# Editing a nanobody against toxin RelE1

The target was toxin RelE1 from Brevundimonas: MNYRVRLLPPARSDLIRVSNFLAEVSPGAALRAADVLDKALRTLAMFPERAPKNRIGGRDMIVRFGQAGYVIRYRVVGADVIVTRIFHTLEDRSA

The starting nanobody, numbered sequentially along its chain, was: DVQLQASGGGSVQAGGSLRLSCVASQNIFRTSSSGWYRQVPGSQRERVALIGNFITMYAGSVEGRFTISRDNAKNSIYLQMNNLKPEDSAVYYCRAEAKRDYWGQGTQVTVSS

This is the structural model for those sequences.
Amino acid sequence: MNYRVRLLPPARSDLIRVSNFLAEVSPGAALRAADVLDKALRTLAMFPERAPKNRIGGRDMIVRFGQAGYVIRYRVVGADVIVTRIFHTLEDRSA
Amino acid sequence: DVQLQASGGGSVQAGGSLRLSCVASQNIFRTSSSGWYRQVPGSQRERVALIGNFITMYAGSVEGRFTISRDNAKNSIYLQMNNLKPEDSAVYYCRAEAKRDYWGQGTQVTVSS
Repeated sequence: MNYRVRLLPPARSDLIRVSNFLAEVSPGAALRAADVLDKALRTLAMFPERAPKNRIGGRDMIVRFGQAGYVIRYRVVGADVIVTRIFHTLEDRSA
Repeated sequence: DVQLQASGGGSVQAGGSLRLSCVASQNIFRTSSSGWYRQVPGSQRERVALIGNFITMYAGSVEGRFTISRDNAKNSIYLQMNNLKPEDSAVYYCRAEAKRDYWGQGTQVTVSS
């Protein structure tokens, strides 16, 4: 154990949104995508500084899934990894 | 070596409930993506429920009827199955995916109409 990963309310809502969207169009893929996302979030507890810094003072972790994927946006504060947003790669991220 | 023991299966009438348990010989569920799968003879094994550290998700066919849970103090995951239907009849397997895949031996669920 190294860091505590915390999802802020917007990120928690994002996670539900991206998971539900895929479940509506491809239920089988939704379970695989949920697994991939959960593993990515667990990776942040171990190695939060591997992902490149973004232009707004945080970091963006790219999670590949099929031809697209997800972006986990977060900041490292002390021993905490604060997940602020989760996007599908084709969403407007307003960086 | 980690061993998973699945139990709690049995025969029940449609509309009934069963609770499956999966006990690990070591603390594996805290650091793994875990879940339940089921298989009818002659078919591929299908994922029924997933429980990770951040996400819990179900196959559409069981959404609202099945609930997965984890008790790390007991090295266990559970599947509460309510409002069972004959099409839920299968061998149910627990799985923990860590550095390696670990599978339980399976427990039979039979739902009669």

All structures and outcomes described here were computed, and none was confirmed by experiment.

## G52N

Predicted affinity with G52N fell far below that of the starting design. In the binder's CDR2, G52 had only grazed target D38, and the asparagine variant could not be placed reliably on the target. The position may have lacked room for a side chain, or depended on a backbone shape that glycine adopts easily.

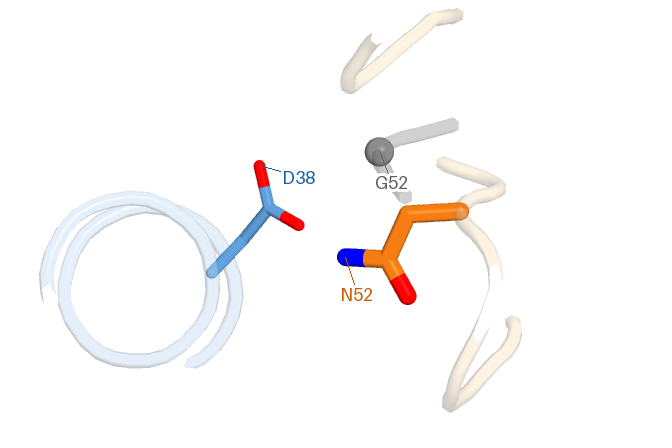
The G52N edit beside target D38, with the old side chain in gray, the new one in orange and target residues in blue. Each close-up shows one of several predicted models, with close polar atoms joined by dashes; some don't hold up in repeat predictions, and the text doesn't count them.

## S33D and I55L

Once S33D and I55L were in the sequence, expected affinity was much lower. Binder S33, in CDR1, had hydrogen-bonded to target D35. Binder I55, in CDR2, had rested against target L15, A34, L37 and D38, with a backbone hydrogen bond to D38. No dependable complex emerged, so charge repulsion at position 33 could not be separated from altered side-chain branching at position 55.

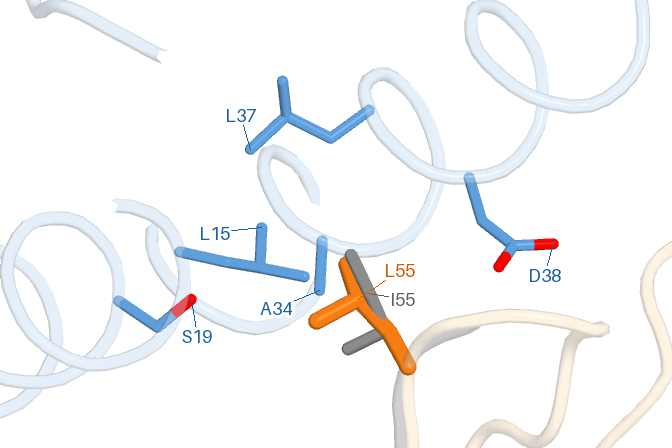
The I55L edit among target L15, S19, A34, L37 and D38.

## S33D and Y58R

Together, S33D and Y58R greatly weakened predicted binding. Binder Y58, in CDR2, had made only glancing contact with target L31, and the new design's placement was uncertain. The aspartate shared with the previous design was a plausible cause, since it would face acidic target D35, but it was never tested alone.

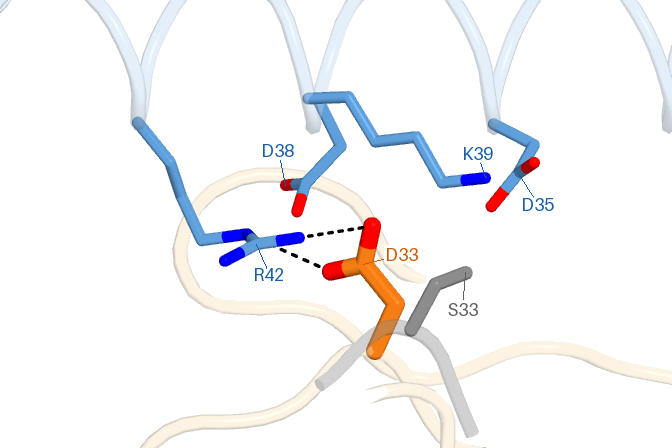
The S33D edit near target D35, D38, K39 and R42.

## F54N

The computed effect of F54N was strongly unfavorable. Binder F54, in CDR2, had laid its ring against target V5, L7, L41 and R42 while its backbone hydrogen-bonded to D38. The variant gave no trustworthy arrangement, and a small polar amide probably could not cover this largely nonpolar patch.

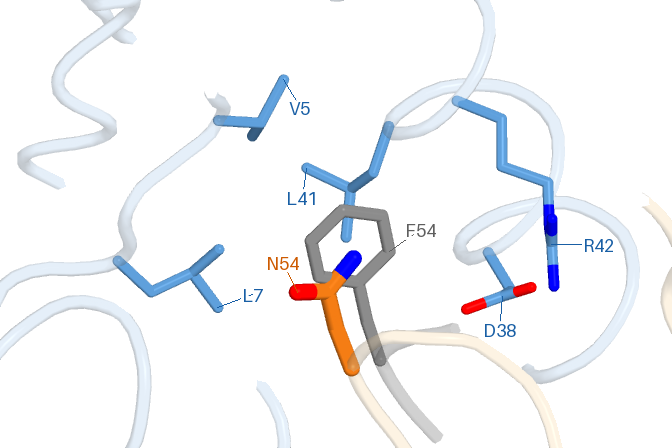
The F54N edit with target V5, L7, D38, L41 and R42.

## L50F and N53D

Predicted affinity with the CDR2 edits L50F and N53D stayed about level with the running best. Binder F50 reached target A34 and D38 as well as D35, which leucine had already touched. Binder D53 kept the backbone hydrogen bond to target D38 and added a salt bridge to its contact with R42. The extra contacts brought no net benefit, and neither edit was kept.

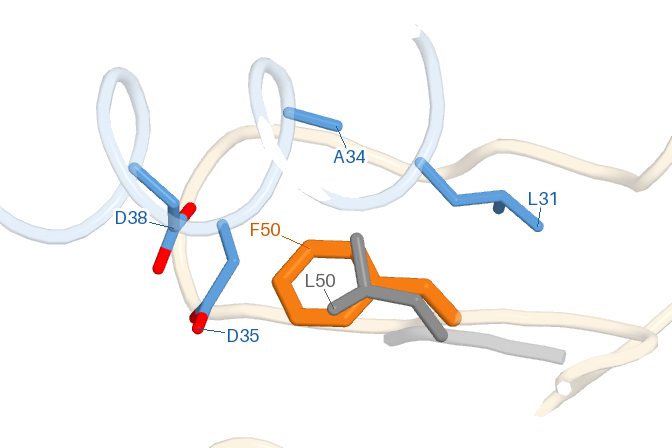
The L50F edit beside target L31, A34, D35 and D38.

## S32D

With S32D in place, modelled affinity was lower. Binder S32, in CDR1, had only brushed target R42, whereas aspartate formed a salt bridge with it, and the backbone of binder T31 gained a hydrogen bond to the same arginine. These gains did not explain the decline, although stripping water from a charge can cost more than pairing it repays.

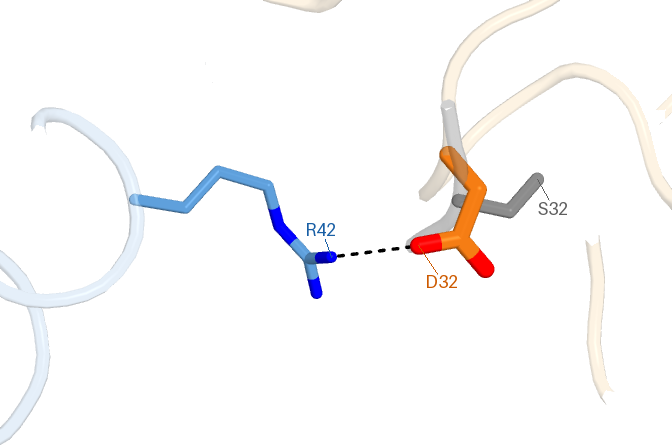
The S32D edit next to target R42.

## F54M

F54M was predicted to weaken binding severely. No reliable complex was obtained to show whether the ring's contacts with target V5, L7, L41 and R42 had been replaced. Because methionine is nonpolar but flexible, the result suggested that this site needed a particular shape as well as hydrophobicity.

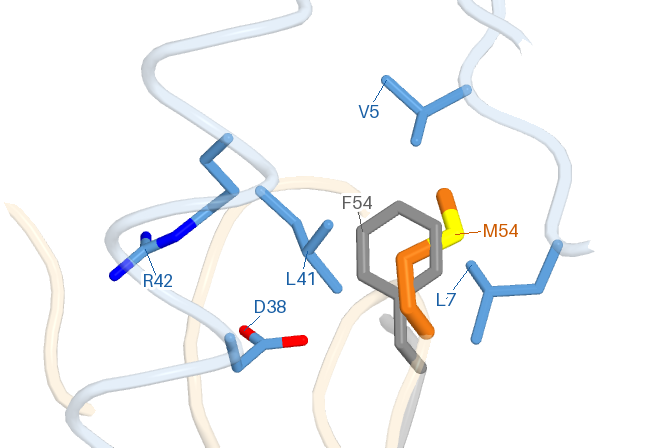
The F54M edit with target V5, L7, D38, L41 and R42.

## Y58I

When Y58I was evaluated, the prediction was favorable, and this design became the running best. Isoleucine, like tyrosine, only skimmed target L31, while neighboring binder M57 lost its contact with target S19. The contacts offered no clear reason for the gain.

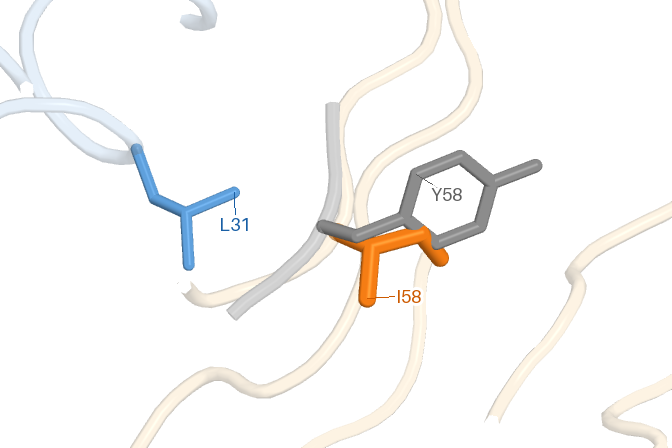
The Y58I edit beside target L31.

## S33K

Predicted affinity with S33K dropped steeply from the running best, which now carried Y58I. Lysine might have paired with target D35, serine's hydrogen-bond partner, yet the design could not be positioned with confidence. Both charges had now fared poorly here, suggesting that size mattered more than charge.

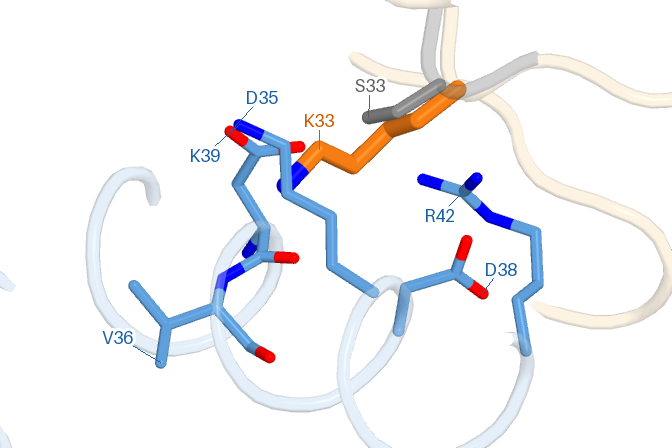
The S33K variant laid onto the earlier design's pose, with target D35, V36, D38, K39 and R42.

## F54Y

Once F54Y was introduced, expected affinity was higher, and the edit joined Y58I in the running best. Tyrosine kept the contacts with target V5, L41 and R42 and the backbone hydrogen bond to D38, but no longer met L7. Binder I55 also gained contact with target L41. The added hydroxyl may have shifted the ring so that both binder residues seated better.

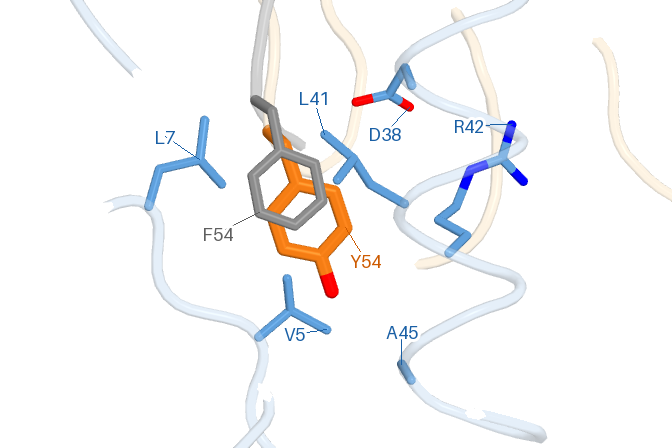
The F54Y edit among target V5, L7, D38, L41, R42 and A45.

## S33Y

S33Y sharply weakened modelled binding. The ring lay against target A34, D35 and D38, but serine's hydrogen bond to D35 disappeared, as did the contact between binder L50 and that aspartate. A bulky residue appeared to crowd this part of the interface, consistent with a need for a small side chain.

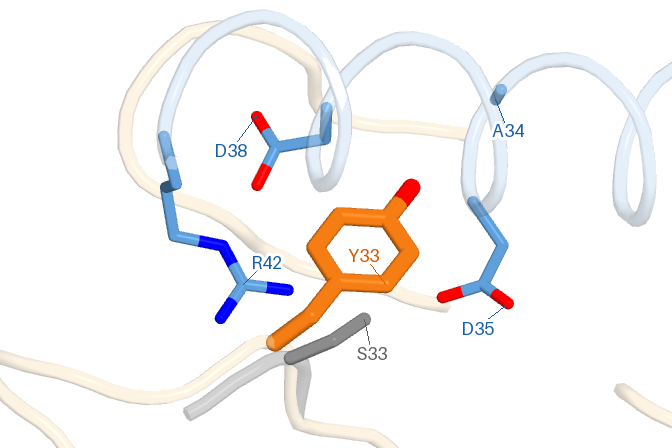
The S33Y edit with target A34, D35, D38 and R42.

## N53V and M57A

N53V and M57A were evaluated together with a favorable prediction, and both were carried forward. Binder V53 preserved the contact with target R42 and the hydrogen bond to D38, which came from the backbone and so needed no polar side chain. Binder M57, in CDR2, had leaned on target A30, L31 and A34, whereas alanine scarcely reached L31 and A34. Binder T31 gained a backbone hydrogen bond to target R42. Trimming the methionine may have let the binder settle better, but neither edit could be credited alone.

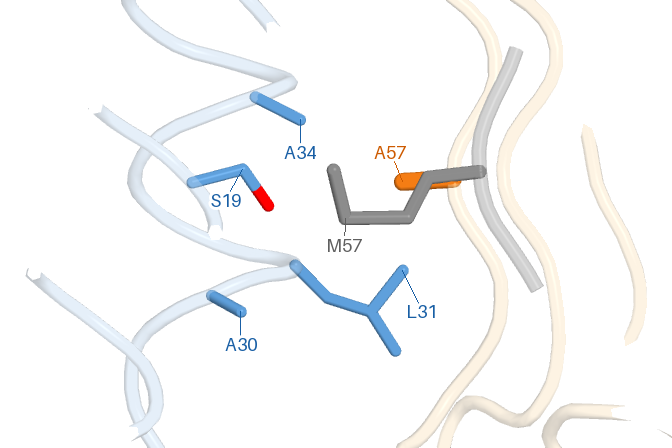
The M57A edit near target S19, A30, L31 and A34.

## Y54L and A59V

Predicted affinity with Y54L and A59V lay far below the running best. Binder L54 retained target V5, L41 and the backbone bond to D38 but lost R42, and binder I55 parted from target A34. Binder V59, in CDR2, pressed against target P27 and L31, where alanine had hardly touched L31. Loss of the ring was a likely cause, given the earlier edits at position 54, although valine could have contributed.

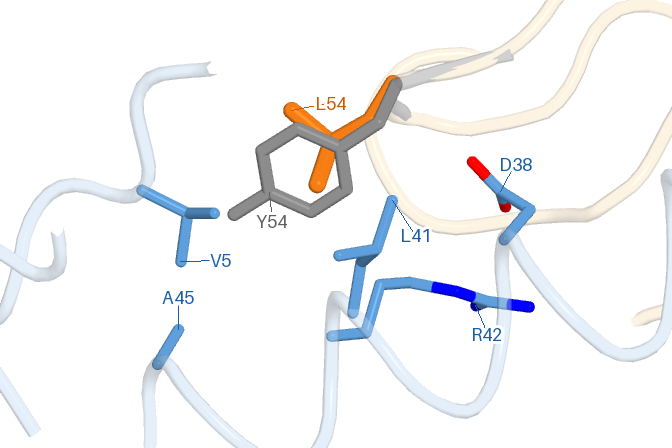
The Y54L edit with target V5, D38, L41, R42 and A45.

## S32L and L50R

With S32L and L50R in the sequence, expected affinity was essentially unchanged, and neither was retained. Binder L32 made no lasting contact with the target, while R50 kept leucine's contacts with target A34 and D35 and added a salt bridge to D35. Elsewhere, binder T31 and S33 lost their hydrogen bonds to target R42 and D35, respectively, and binder E97 in CDR3 lost its salt bridge to target K39. Gains and losses may have cancelled.

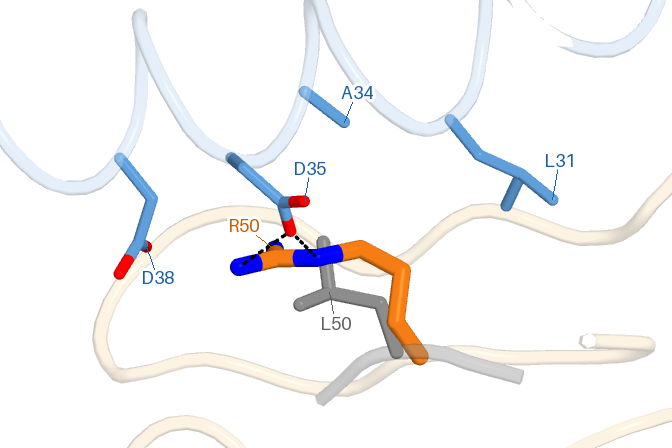
The L50R edit beside target L31, A34, D35 and D38.

## Y54E

Y54E greatly weakened predicted binding. Glutamate touched target V5 and L7 and formed a salt bridge with R12, but gave up L41, R42 and the backbone bond to D38. Binder I55 lost target A34 and its own bond to D38, and binder T31 lost its bond to target R42, although framework R47 gained contact with target D35. The charge seemed to draw the loop away from the target helix.

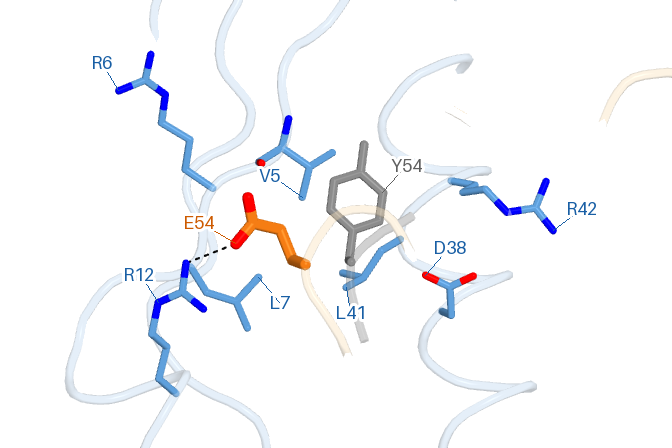
The Y54E edit among target V5, R6, L7, R12, D38, L41 and R42.

## Y54W

The computed verdict on Y54W was strongly unfavorable. Tryptophan kept target V5, L41 and the backbone bond to D38, but exchanged R42 for L7. Aromatic character was apparently insufficient, perhaps because the larger fused ring could not sit as tyrosine had.

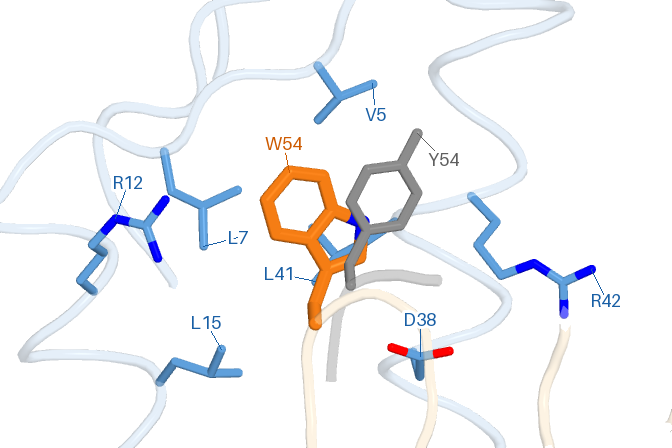
The Y54W edit with target V5, L7, R12, L15, D38, L41 and R42.

## Y54K

Predicted affinity with Y54K showed a large decline from the running best. Lysine kept target V5, L41 and the bond to D38, and added a hydrogen bond to the V5 backbone. However, it lost target R42, and binder I55 lost target A34. A flexible cation was probably a poor substitute for a flat ring beside an arginine.

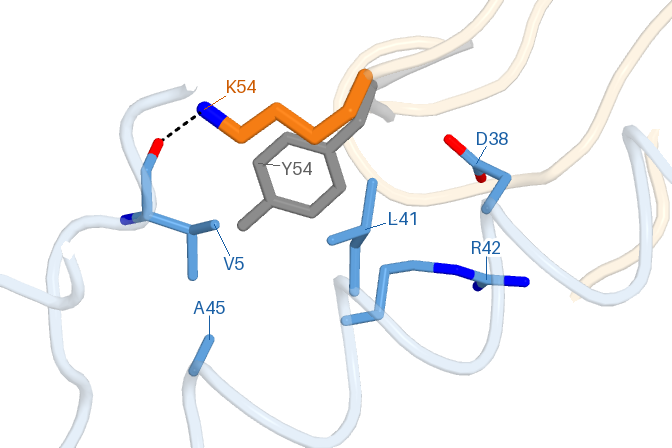
The Y54K edit near target V5, D38, L41, R42 and A45.

## Y54F and A57L

Once Y54F and A57L were present, modelled affinity was lower. Binder F54 regained target L7, and binder L57 met target A30, L31 and A34 much as methionine had. Binder T31 lost its hydrogen bond to target R42, and binder I55 lost target L41. The decline agreed with the earlier advantage of tyrosine over phenylalanine, but the effect of added bulk at position 57 remained unresolved.

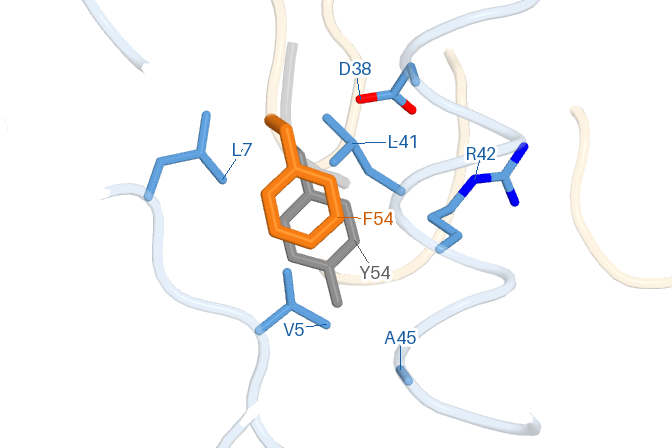
The Y54F edit among target V5, L7, D38, L41, R42 and A45.

## N53V, F54Y, M57A and Y58I combined

The best design overall carried N53V, F54Y, M57A and Y58I. Its interface was modelled with confidence, and its predicted binding was far better than that of the starting design.

Its sequence was: DVQLQASGGGSVQAGGSLRLSCVASQNIFRTSSSGWYRQVPGSQRERVALIGVYITAIAGSVEGRFTISRDNAKNSIYLQMNNLKPEDSAVYYCRAEAKRDYWGQGTQVTVSS

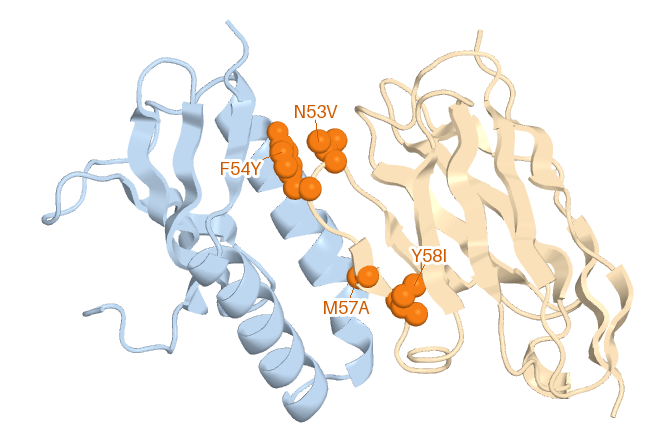
The whole final complex, with the target in pale blue, the binder in pale orange and side chains that differ from the start as orange spheres.

The predictions favored a binder whose CDR2 backbone, at positions 53 to 55, hydrogen-bonded to target D38 while its side chains covered the surrounding nonpolar surface. Position 54 needed a six-membered aromatic ring, preferably tyrosine, against target V5, L41 and R42, and binder I55 covered target L15, A34, L37 and L41. Around this core, binder S33, R47 and L50 engaged target D35, the backbone of binder T31 bonded to target R42, and binder E97 paired with target K39.

Glycine at binder position 52, serine at 33 and isoleucine at 58 were preferred, as was valine at 53 paired with alanine at 57, while position 50 appeared more tolerant. The predictions argued against enlarging positions 33 or 52, placing a nonaromatic residue or tryptophan at 54, and relying on added salt bridges, since no design that introduced one through an edited side chain improved on the running best.